A tryptophan set among lysines and arginines is the landmark of this site on a bacterial DUF1048 domain-containing protein. Nearby lie a hydrophobic stretch of helix and a second patch where a helix gives way to a loop.

The target sequence: MAISFSDITTKLIGDKKRWRAYKARTASLPTSHRTAIDGVERYLMVTGPADGEQLMRMLDDLADLFEQSAADGTTVRAVVGEDAVAFAEDFKANYGLGAWLGKEQQRLLTAIDQADGAERSGEPS

The starting design, a 66-residue minibinder: SEAERIRAVRDRMLALVDEEAPYMTPREVSDLQGFIYMNRKLLARLLHSEEQIREMVAIVIGVARQ

Predicted structure:
Amino acid sequence: MAISFSDITTKLIGDKKRWRAYKARTASLPTSHRTAIDGVERYLMVTGPADGEQLMRMLDDLADLFEQSAADGTTVRAVVGEDAVAFAEDFKANYGLGAWLGKEQQRLLTAIDQADGAERSGEPS
Amino acid sequence: SEAERIRAVRDRMLALVDEEAPYMTPREVSDLQGFIYMNRKLLARLLHSEEQIREMVAIVIGVARQ
């Protein structure tokens, strides 16, 4: 669990570059898109995955979406929809354990549906 | 719990950065916030006291100014 001062300094330098690269992308967006992505970013940083690699992957993907939207001329409302919190939660669900868990949950639901169907098919009418 | 501890360390470090923000550029403040969010699990594992938290914040501010 020990980490040297040199290791911390090296990590800070690398993380600063990574973070600045992301912020440069959002800063280059048209004003409406930049305002929107800044709000979504804050929500995702506070509520999203604690793992730094997953967090930055999610934010890069968010920037991809908003850059494509701006390039296509798609409005912020068209991207985000009427419920911005639902948008952000749906976006976040693709990262960390959420994506894996969703697949396992679907497998369980499918298995129970199959069992239910077998019981109904076995009943005489 | 570990999640509660991660949040507590994160929020305390962010609060200390906010106290220093008037003496820093907006870019420097953004870099520090980004670092804290990117590393909140690591920081919670390393930092167990107010003194350690303050020392770490001082270190990251010093690096940000380089």
């Amino acid at each position: 669990m020990a980490i040297s001062f040199s290791d911390i300094t090296t990590k800070l330098i690398g993380d600063k570059k990574r973070w600045r690269a992301y912020k440069a992308r959002t800063a280059s967006l048209p004003t409406s898109h930049r305002t929107a992505i800044d709000g979504v970013e804050r929500y995702l940083m506070v509520t999203g995955p604690a793992d730094g690699e997953q967090l930055m992957r999610m934010l890069d993907d968010l920037a991809d979406l908003f850059e494509q939207s701006a390039a296509d001329g798609t409005t912020v409302r068209a991207v985000v929809g009427e419920d911005a919190v639902a948008f952000a939660e749906d976006f976040k669900a693709n990262y960390g354990l959420g994506a894996w868990l969703g697949k396992e949950q679907q497998r369980l639901l499918t298995a129970i549906d199959q069992a239910d169907g077998a019981e109904r098919s076995g009943e005489p009418s | 719990s570990e999640a509660e501890r991660i949040r507590a360390v994160r929020d305390r470090m962010l609060a200390l950065v906010d106290e220093e923000a008037p003496y820093m550029t907006p870019r420097e403040v953004s870099d520090l916030q980004g670092f804290i969010y990117m590393n909140r699990k690591l920081l919670a594992r390393l930092l167990h006291s107010e003194e350690q938290i303050r020392e770490m914040v001082a270190i990251v501010i010093g690096v940000a100014r380089q």

Every structure and binding effect here is a computed prediction, and none has been measured.

The binder's second helix makes most of the starting contacts, including those with the landmark, target Trp19. Its first helix reaches target Val46, and its third lies along target Phe5, Ile8, Thr9 and Leu12. Swaps are always in the binder, each made on the running best and kept only if the variant outranks it.

## Trial 1: S30M and A64G

Binder Ser30, on the second helix, hydrogen-bonds to target Trp19, while Ala64, on the third, grazes target Lys16. The variant is predicted to associate far less readily than the starting design. It yields no reliable model of the complex, so the loss of the serine hydroxyl and a helix loosened by glycine are only suspects.

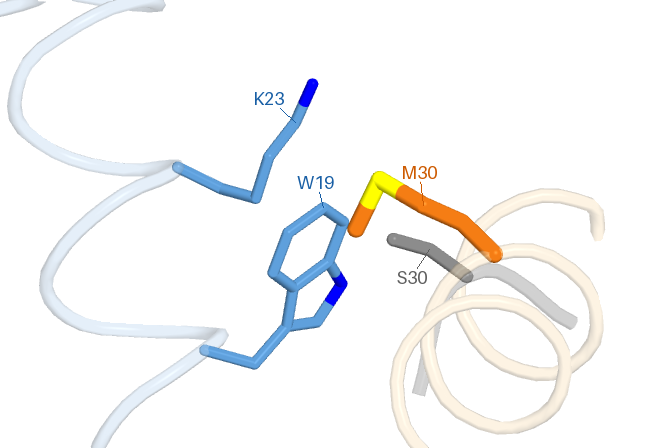
S30M beside target Trp19 and Lys23, with the old side chain gray, the new one orange and target residues blue. Only one of the repeated predictions is pictured each time, with dashes for its possible hydrogen bonds; some don't hold up in repeat predictions, and the text doesn't count them.

## Trial 2: F35Y, R40M and I59V

On the binder's second helix, Phe35 rests against target Leu12 and Asp15, and Arg40 hydrogen-bonds to the backbone of target Met45 and Pro49. Ile59, on the third, meets target Phe5. The computed verdict is reduced binding. Tyr35 shifts to target Lys16 and Trp19, Met40 only brushes target Ala50, and Val59 keeps its partner. New backbone hydrogen bonds to target Lys16 apparently do not compensate, and no single swap can be blamed.

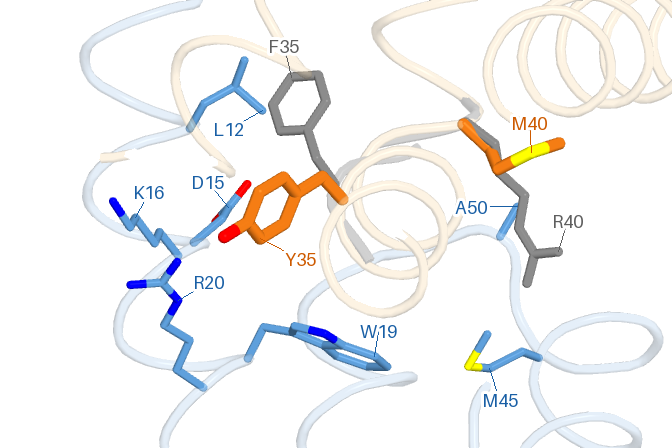
F35Y and R40M with target Leu12, Asp15, Lys16, Trp19, Met45 and Ala50.

## Trial 3: M38Q and L46I

Along the binder's second helix, Met38 lies against target Asp15, Arg18 and Met56, and Leu46 against target Ile3. In this mutant, predicted binding is diminished. Its placement is uncertain, though a polar amide may be a poor substitute for methionine's flexible, nonpolar chain.

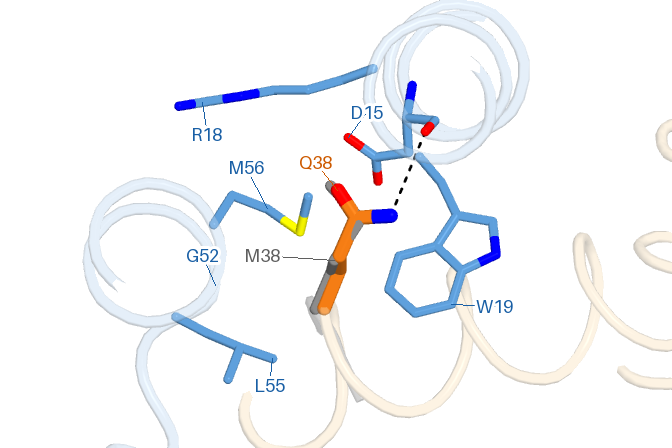
M38Q among target Asp15, Arg18, Trp19 and Met56.

## Trial 4: D31W, N39K and R45Y

On the same helix, Asp31 forms a salt bridge with target Arg20, Asn39 hydrogen-bonds to target Lys11 and Asp15, and Arg45 skims target Met1. The variant is expected to associate much less readily than the running best. No dependable structure emerges, but tryptophan cannot keep the salt bridge, and the new lysine may repel target Lys11.

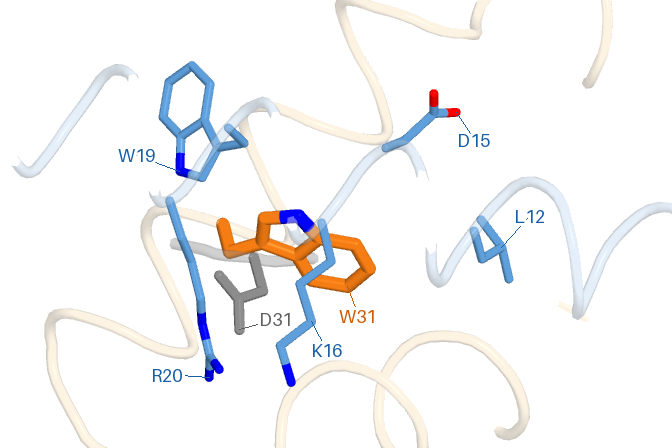
D31W near target Lys16, Trp19 and Arg20.

## Trial 5: D31W, L46Y and V63L

Binder Asp31, the partner of target Arg20, now changes along with Leu46, which touches target Ile3, and third-helix Val63, which touches target Thr9 and Leu12. The modelled verdict is sharply reduced binding. The binder cannot be placed with confidence. All three side chains grow, so crowding could add to the loss of charge.

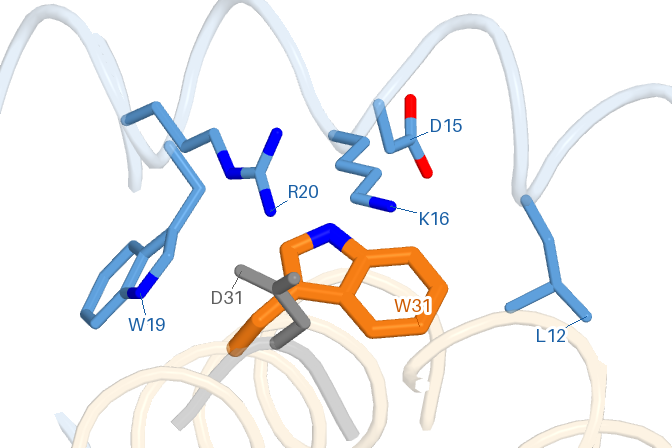
D31W with target Leu12, Asp15, Lys16, Trp19 and Arg20.

## Trial 6: R10M, R40V and V60L

Binder Arg10, on the first helix, hydrogen-bonds to the backbone of target Val46, as Arg40 does to target Met45 and Pro49. Third-helix Val60 contacts target Leu12. For this mutant, computed binding is diminished. Met10 and Leu60 make only glancing contacts, while Val40 sits against target Ala50. Losing the first helix's hydrogen bond may contribute, although that swap is not isolated.

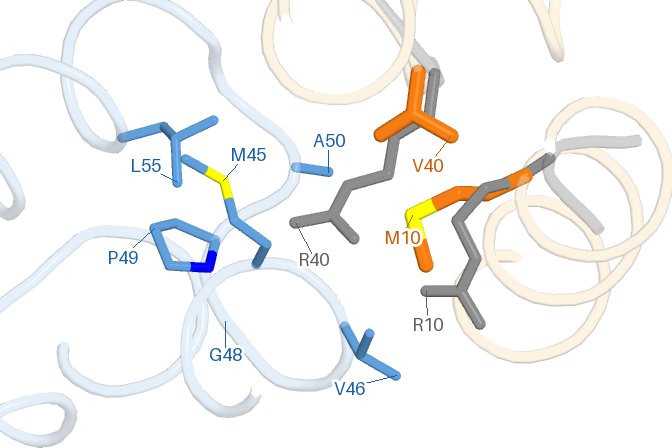
R40V and R10M beside target Met45, Val46, Pro49 and Ala50.

## Trial 7: R40Y and K41Q

Binder Arg40 and Lys41 both lean on Ala50 in the target's loop, with the arginine adding its backbone hydrogen bonds. The variant is predicted to associate far more readily, and it becomes the running best. Both new residues still touch target Ala50, the arginine's bonds are gone, and binder Met38 gains a backbone-to-backbone hydrogen bond with target Gly52. Perhaps the neutral pair lets the helix settle closer to the loop.

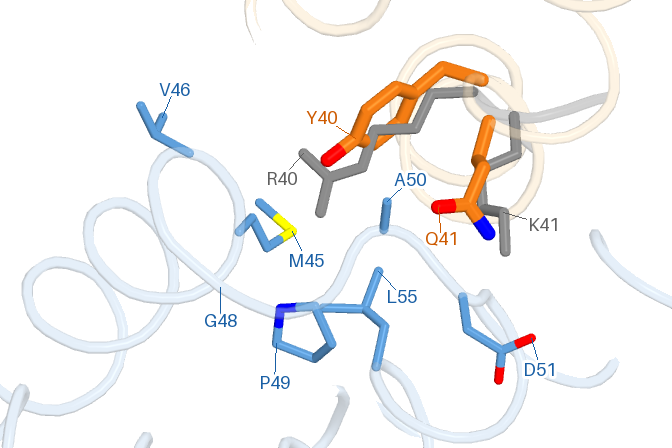
R40Y and K41Q with target Met45, Pro49, Ala50 and Asp51.

## Trial 8: Q41K

Binder Gln41, against target Ala50, returns to lysine while Tyr40 stays. The predicted verdict is reduced binding. Lysine touches the same alanine, so the contacts do not explain why glutamine is preferred in this background.

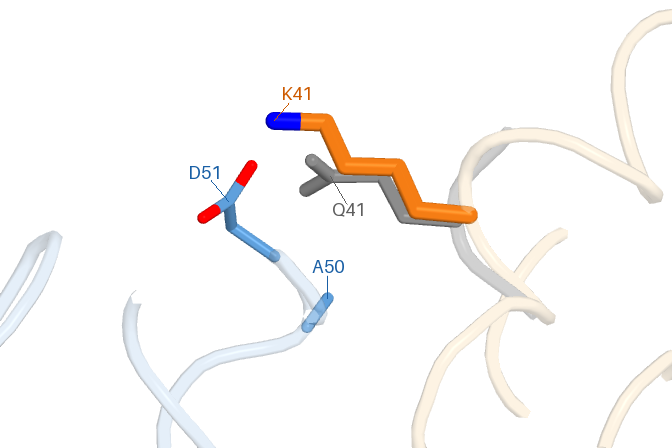
Q41K next to target Ala50 and Asp51.

## Trial 9: G34L

Binder Gly34, midway along the second helix, just reaches target Trp19. The mutant's modelled binding is greatly diminished. There is no trustworthy complex to inspect, but glycine probably leaves room for the target's indole ring that a leucine would take up.

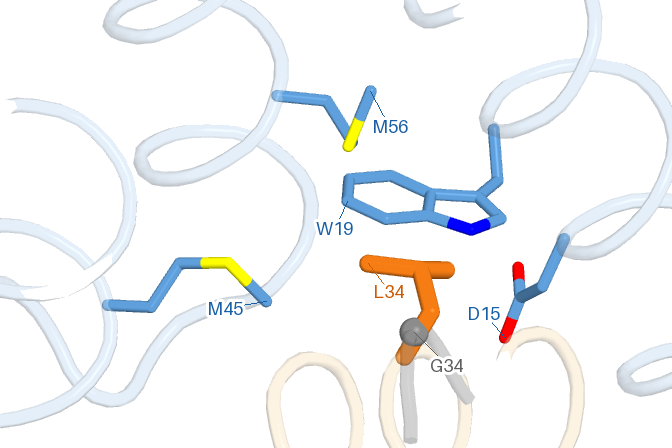
G34L with target Asp15, Trp19, Met45 and Met56.

## Trial 10: R10W

Binder Arg10 lies against target Val46 and hydrogen-bonds to its backbone. The variant is expected to associate far less readily than the running best. Its docking is unresolved. A rigid indole likely cannot reach that backbone as arginine's long, flexible hydrogen-bond donor does.

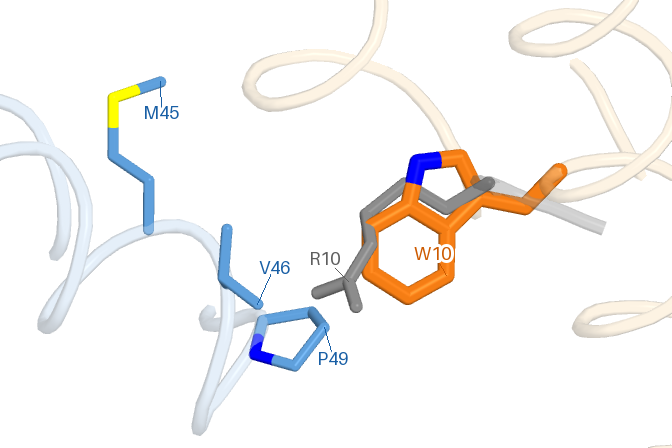
R10W beside target Met45, Val46 and Pro49.

## Trial 11: G34R and I59M

Binder Gly34 lightly touches target Trp19, and Ile59 has no persistent contact in the running best. The computed verdict is greatly reduced binding. Again no convincing arrangement appears. The result fits a shortage of room at binder position 34, though I59M could contribute.

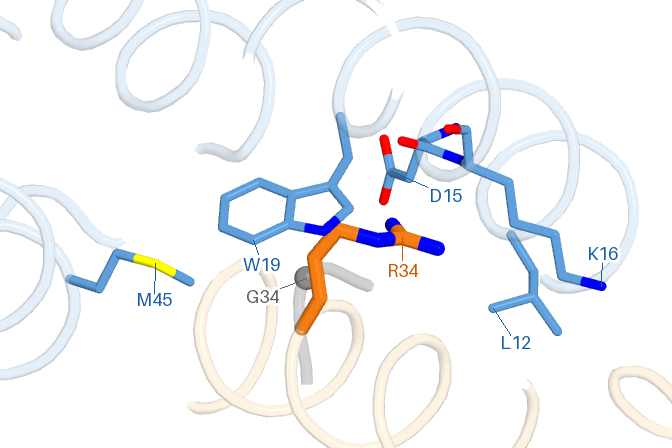
G34R among target Asp15, Lys16, Trp19 and Met45.

## Trial 12: Q66F

Gln66, the binder's C-terminal residue, makes no lasting contact with the target. In this mutant, predicted binding is essentially preserved, and the swap is not kept. Phenylalanine finds no steady partner either, which probably explains the indifference.

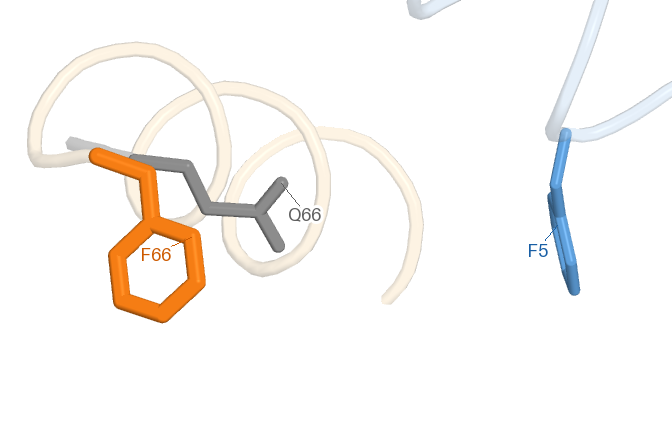
Q66F shown with target Phe5.

## Trial 13: D31Y and L46V

Binder Asp31 touches target Lys16 and pairs with target Arg20, while Leu46 covers target Met1 and Ile3. The variant is modelled as associating much less readily than the running best. Tyr31 contacts target Lys16, Trp19 and Arg20, even hydrogen-bonding to the arginine, but the salt bridge is gone and binder Arg27 loses its contact there. Binder Val46 scarcely reaches target Ile3. Lost charge pairing and shorter reach may both matter.

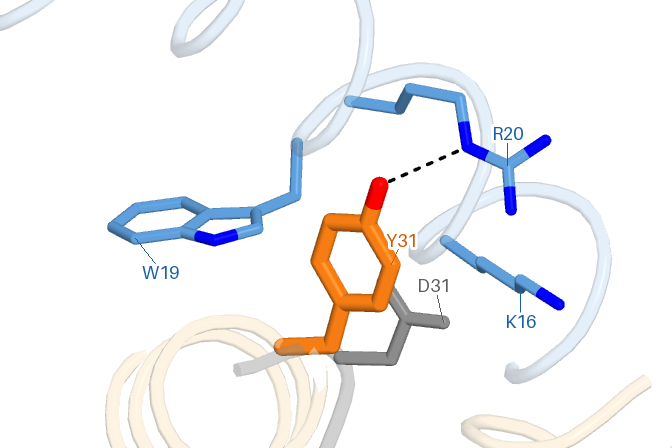
D31Y with target Lys16, Trp19 and Arg20.

## Trial 14: R10G, D31W and I59F

Binder Arg10 holds the backbone of target Val46, Asp31 pairs with target Arg20, and Ile59 lacks a steady partner. The predicted verdict is strongly reduced binding. Trp31 spreads over target Leu12, Lys16 and Trp19, and Phe59 over target Phe5, Ile8 and Leu12, while Gly10 holds nothing. The added aromatic packing seems unable to replace the polar anchors.

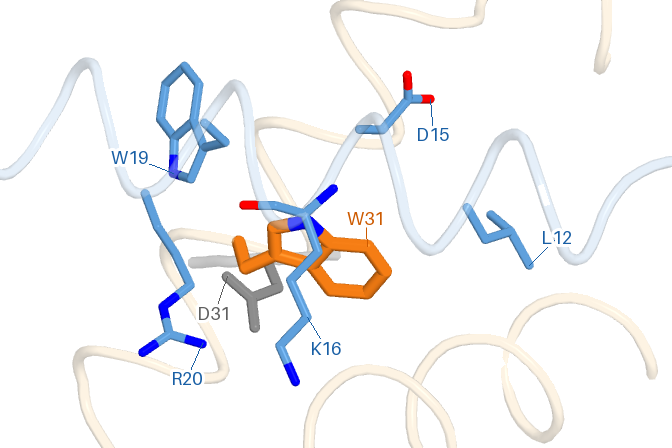
D31W beside target Leu12, Lys16, Trp19 and Arg20.

## Trial 15: Y40Q

Binder Tyr40 rests on target Ala50. The mutant's computed binding is enhanced, so Gln40 is carried forward. Glutamine keeps that contact, while binder Met38 loses its packing with target Trp19 and its bond to target Gly52. That bond therefore looks dispensable, and the contacts do not account for the gain. A smaller polar residue may simply suit the loop's edge.

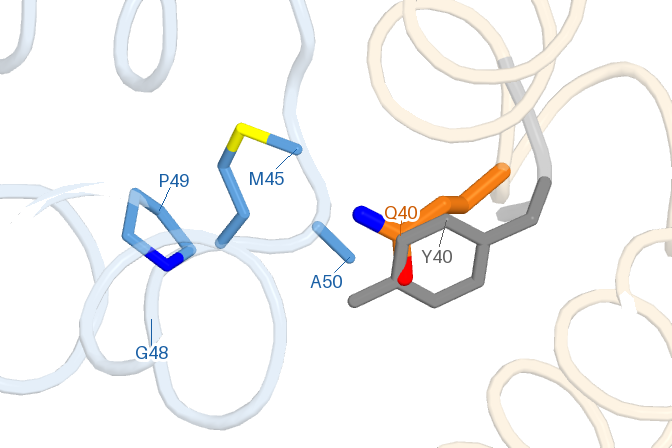
Y40Q near target Met45, Gly48, Pro49 and Ala50.

## Trial 16: F35D and R45E

Binder Phe35 now lies across target Lys11, Leu12 and Asp15, and Arg45 grazes target Met1. The variant is predicted to associate far less readily than the running best. Asp35 still touches target Leu12 and gains a salt bridge with target Lys16, but Glu45 has no stable contact, and packing against target Thr9, Lys11 and Arg18 is lost elsewhere. A carboxylate may sit badly beside the target's leucine and aspartate.

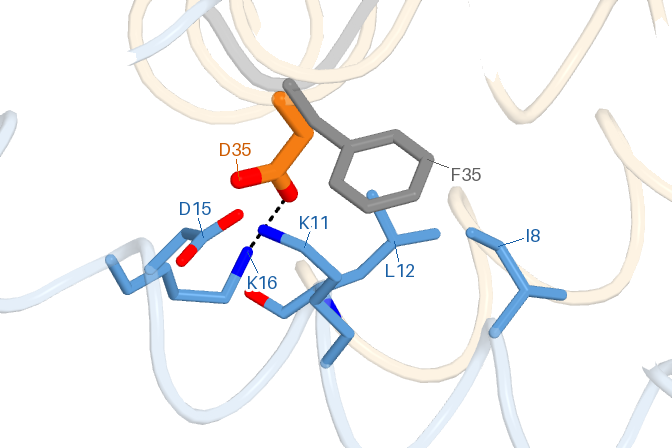
F35D with target Lys11, Leu12, Asp15 and Lys16.

## Trial 17: L32A, F35L and Q41K

On the binder's second helix, Leu32 has no regular target contact, Phe35 covers target Lys11, Leu12 and Asp15, and Gln41 meets target Ala50. The modelled verdict is improved binding, and all three swaps are kept. Leu35 contacts target Leu12, Asp15 and Lys16, Lys41 reaches target Ala50 and Asp51, and binder Val63 and Gln66 gain backbone hydrogen bonds to target Lys16. Smaller side chains may let the third helix reseat, but no swap can be credited alone. Q41K was unfavorable beside Tyr40, so either its context matters or its companions outweigh it.

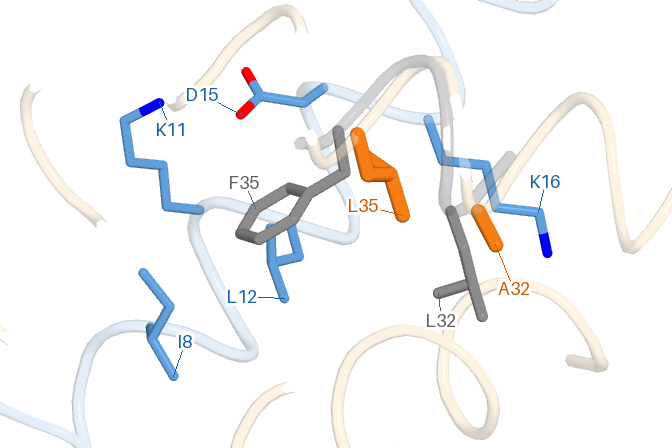
F35L and L32A with target Lys11, Leu12, Asp15 and Lys16.

## What the target wants

The overall best is the trial 17 design: SEAERIRAVRDRMLALVDEEAPYMTPREVSDAQGLIYMNQKLLARLLHSEEQIREMVAIVIGVARQ

It differs from the start by L32A, F35L and R40Q, and it ranks far higher in predicted binding, with a confidently modelled interface.

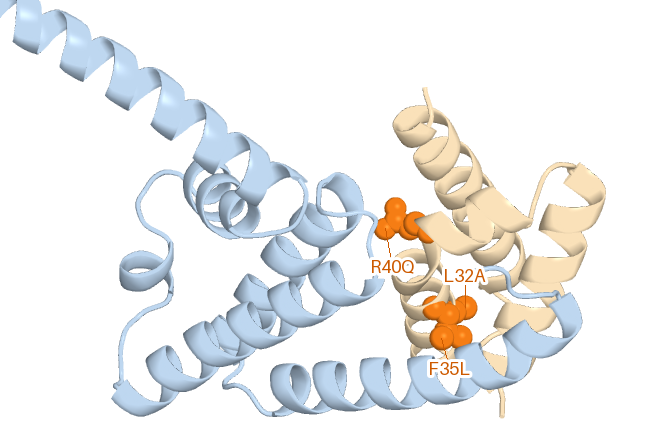
The whole final complex, with the target pale blue, the binder pale orange and side chains that differ from the start as orange spheres.

The predictions favor keeping the binder's polar anchors: Arg10 for the backbone of target Val46, Ser30 for target Trp19, Asp31 for target Arg20, and Asn39 for target Lys11 and Asp15. Of these, only Arg10 is tested alone.

Around them, the favored binder offers nonpolar side chains: Leu35 against target Leu12, Tyr37 and Met38 against target Met45 and Met56 respectively, and Leu42, Leu46, Met56, Ile59 and Val63 along the target's hydrophobic N-terminal stretch. Facing the target's loop, glutamine is preferred to tyrosine at binder position 40, while the choice of glutamine or lysine at 41 may depend on its neighbors.

The predictions disfavor bulk at binder position 34 and, judging from combined swaps, aromatics at 31, an acid at 35 and a polar amide at 38.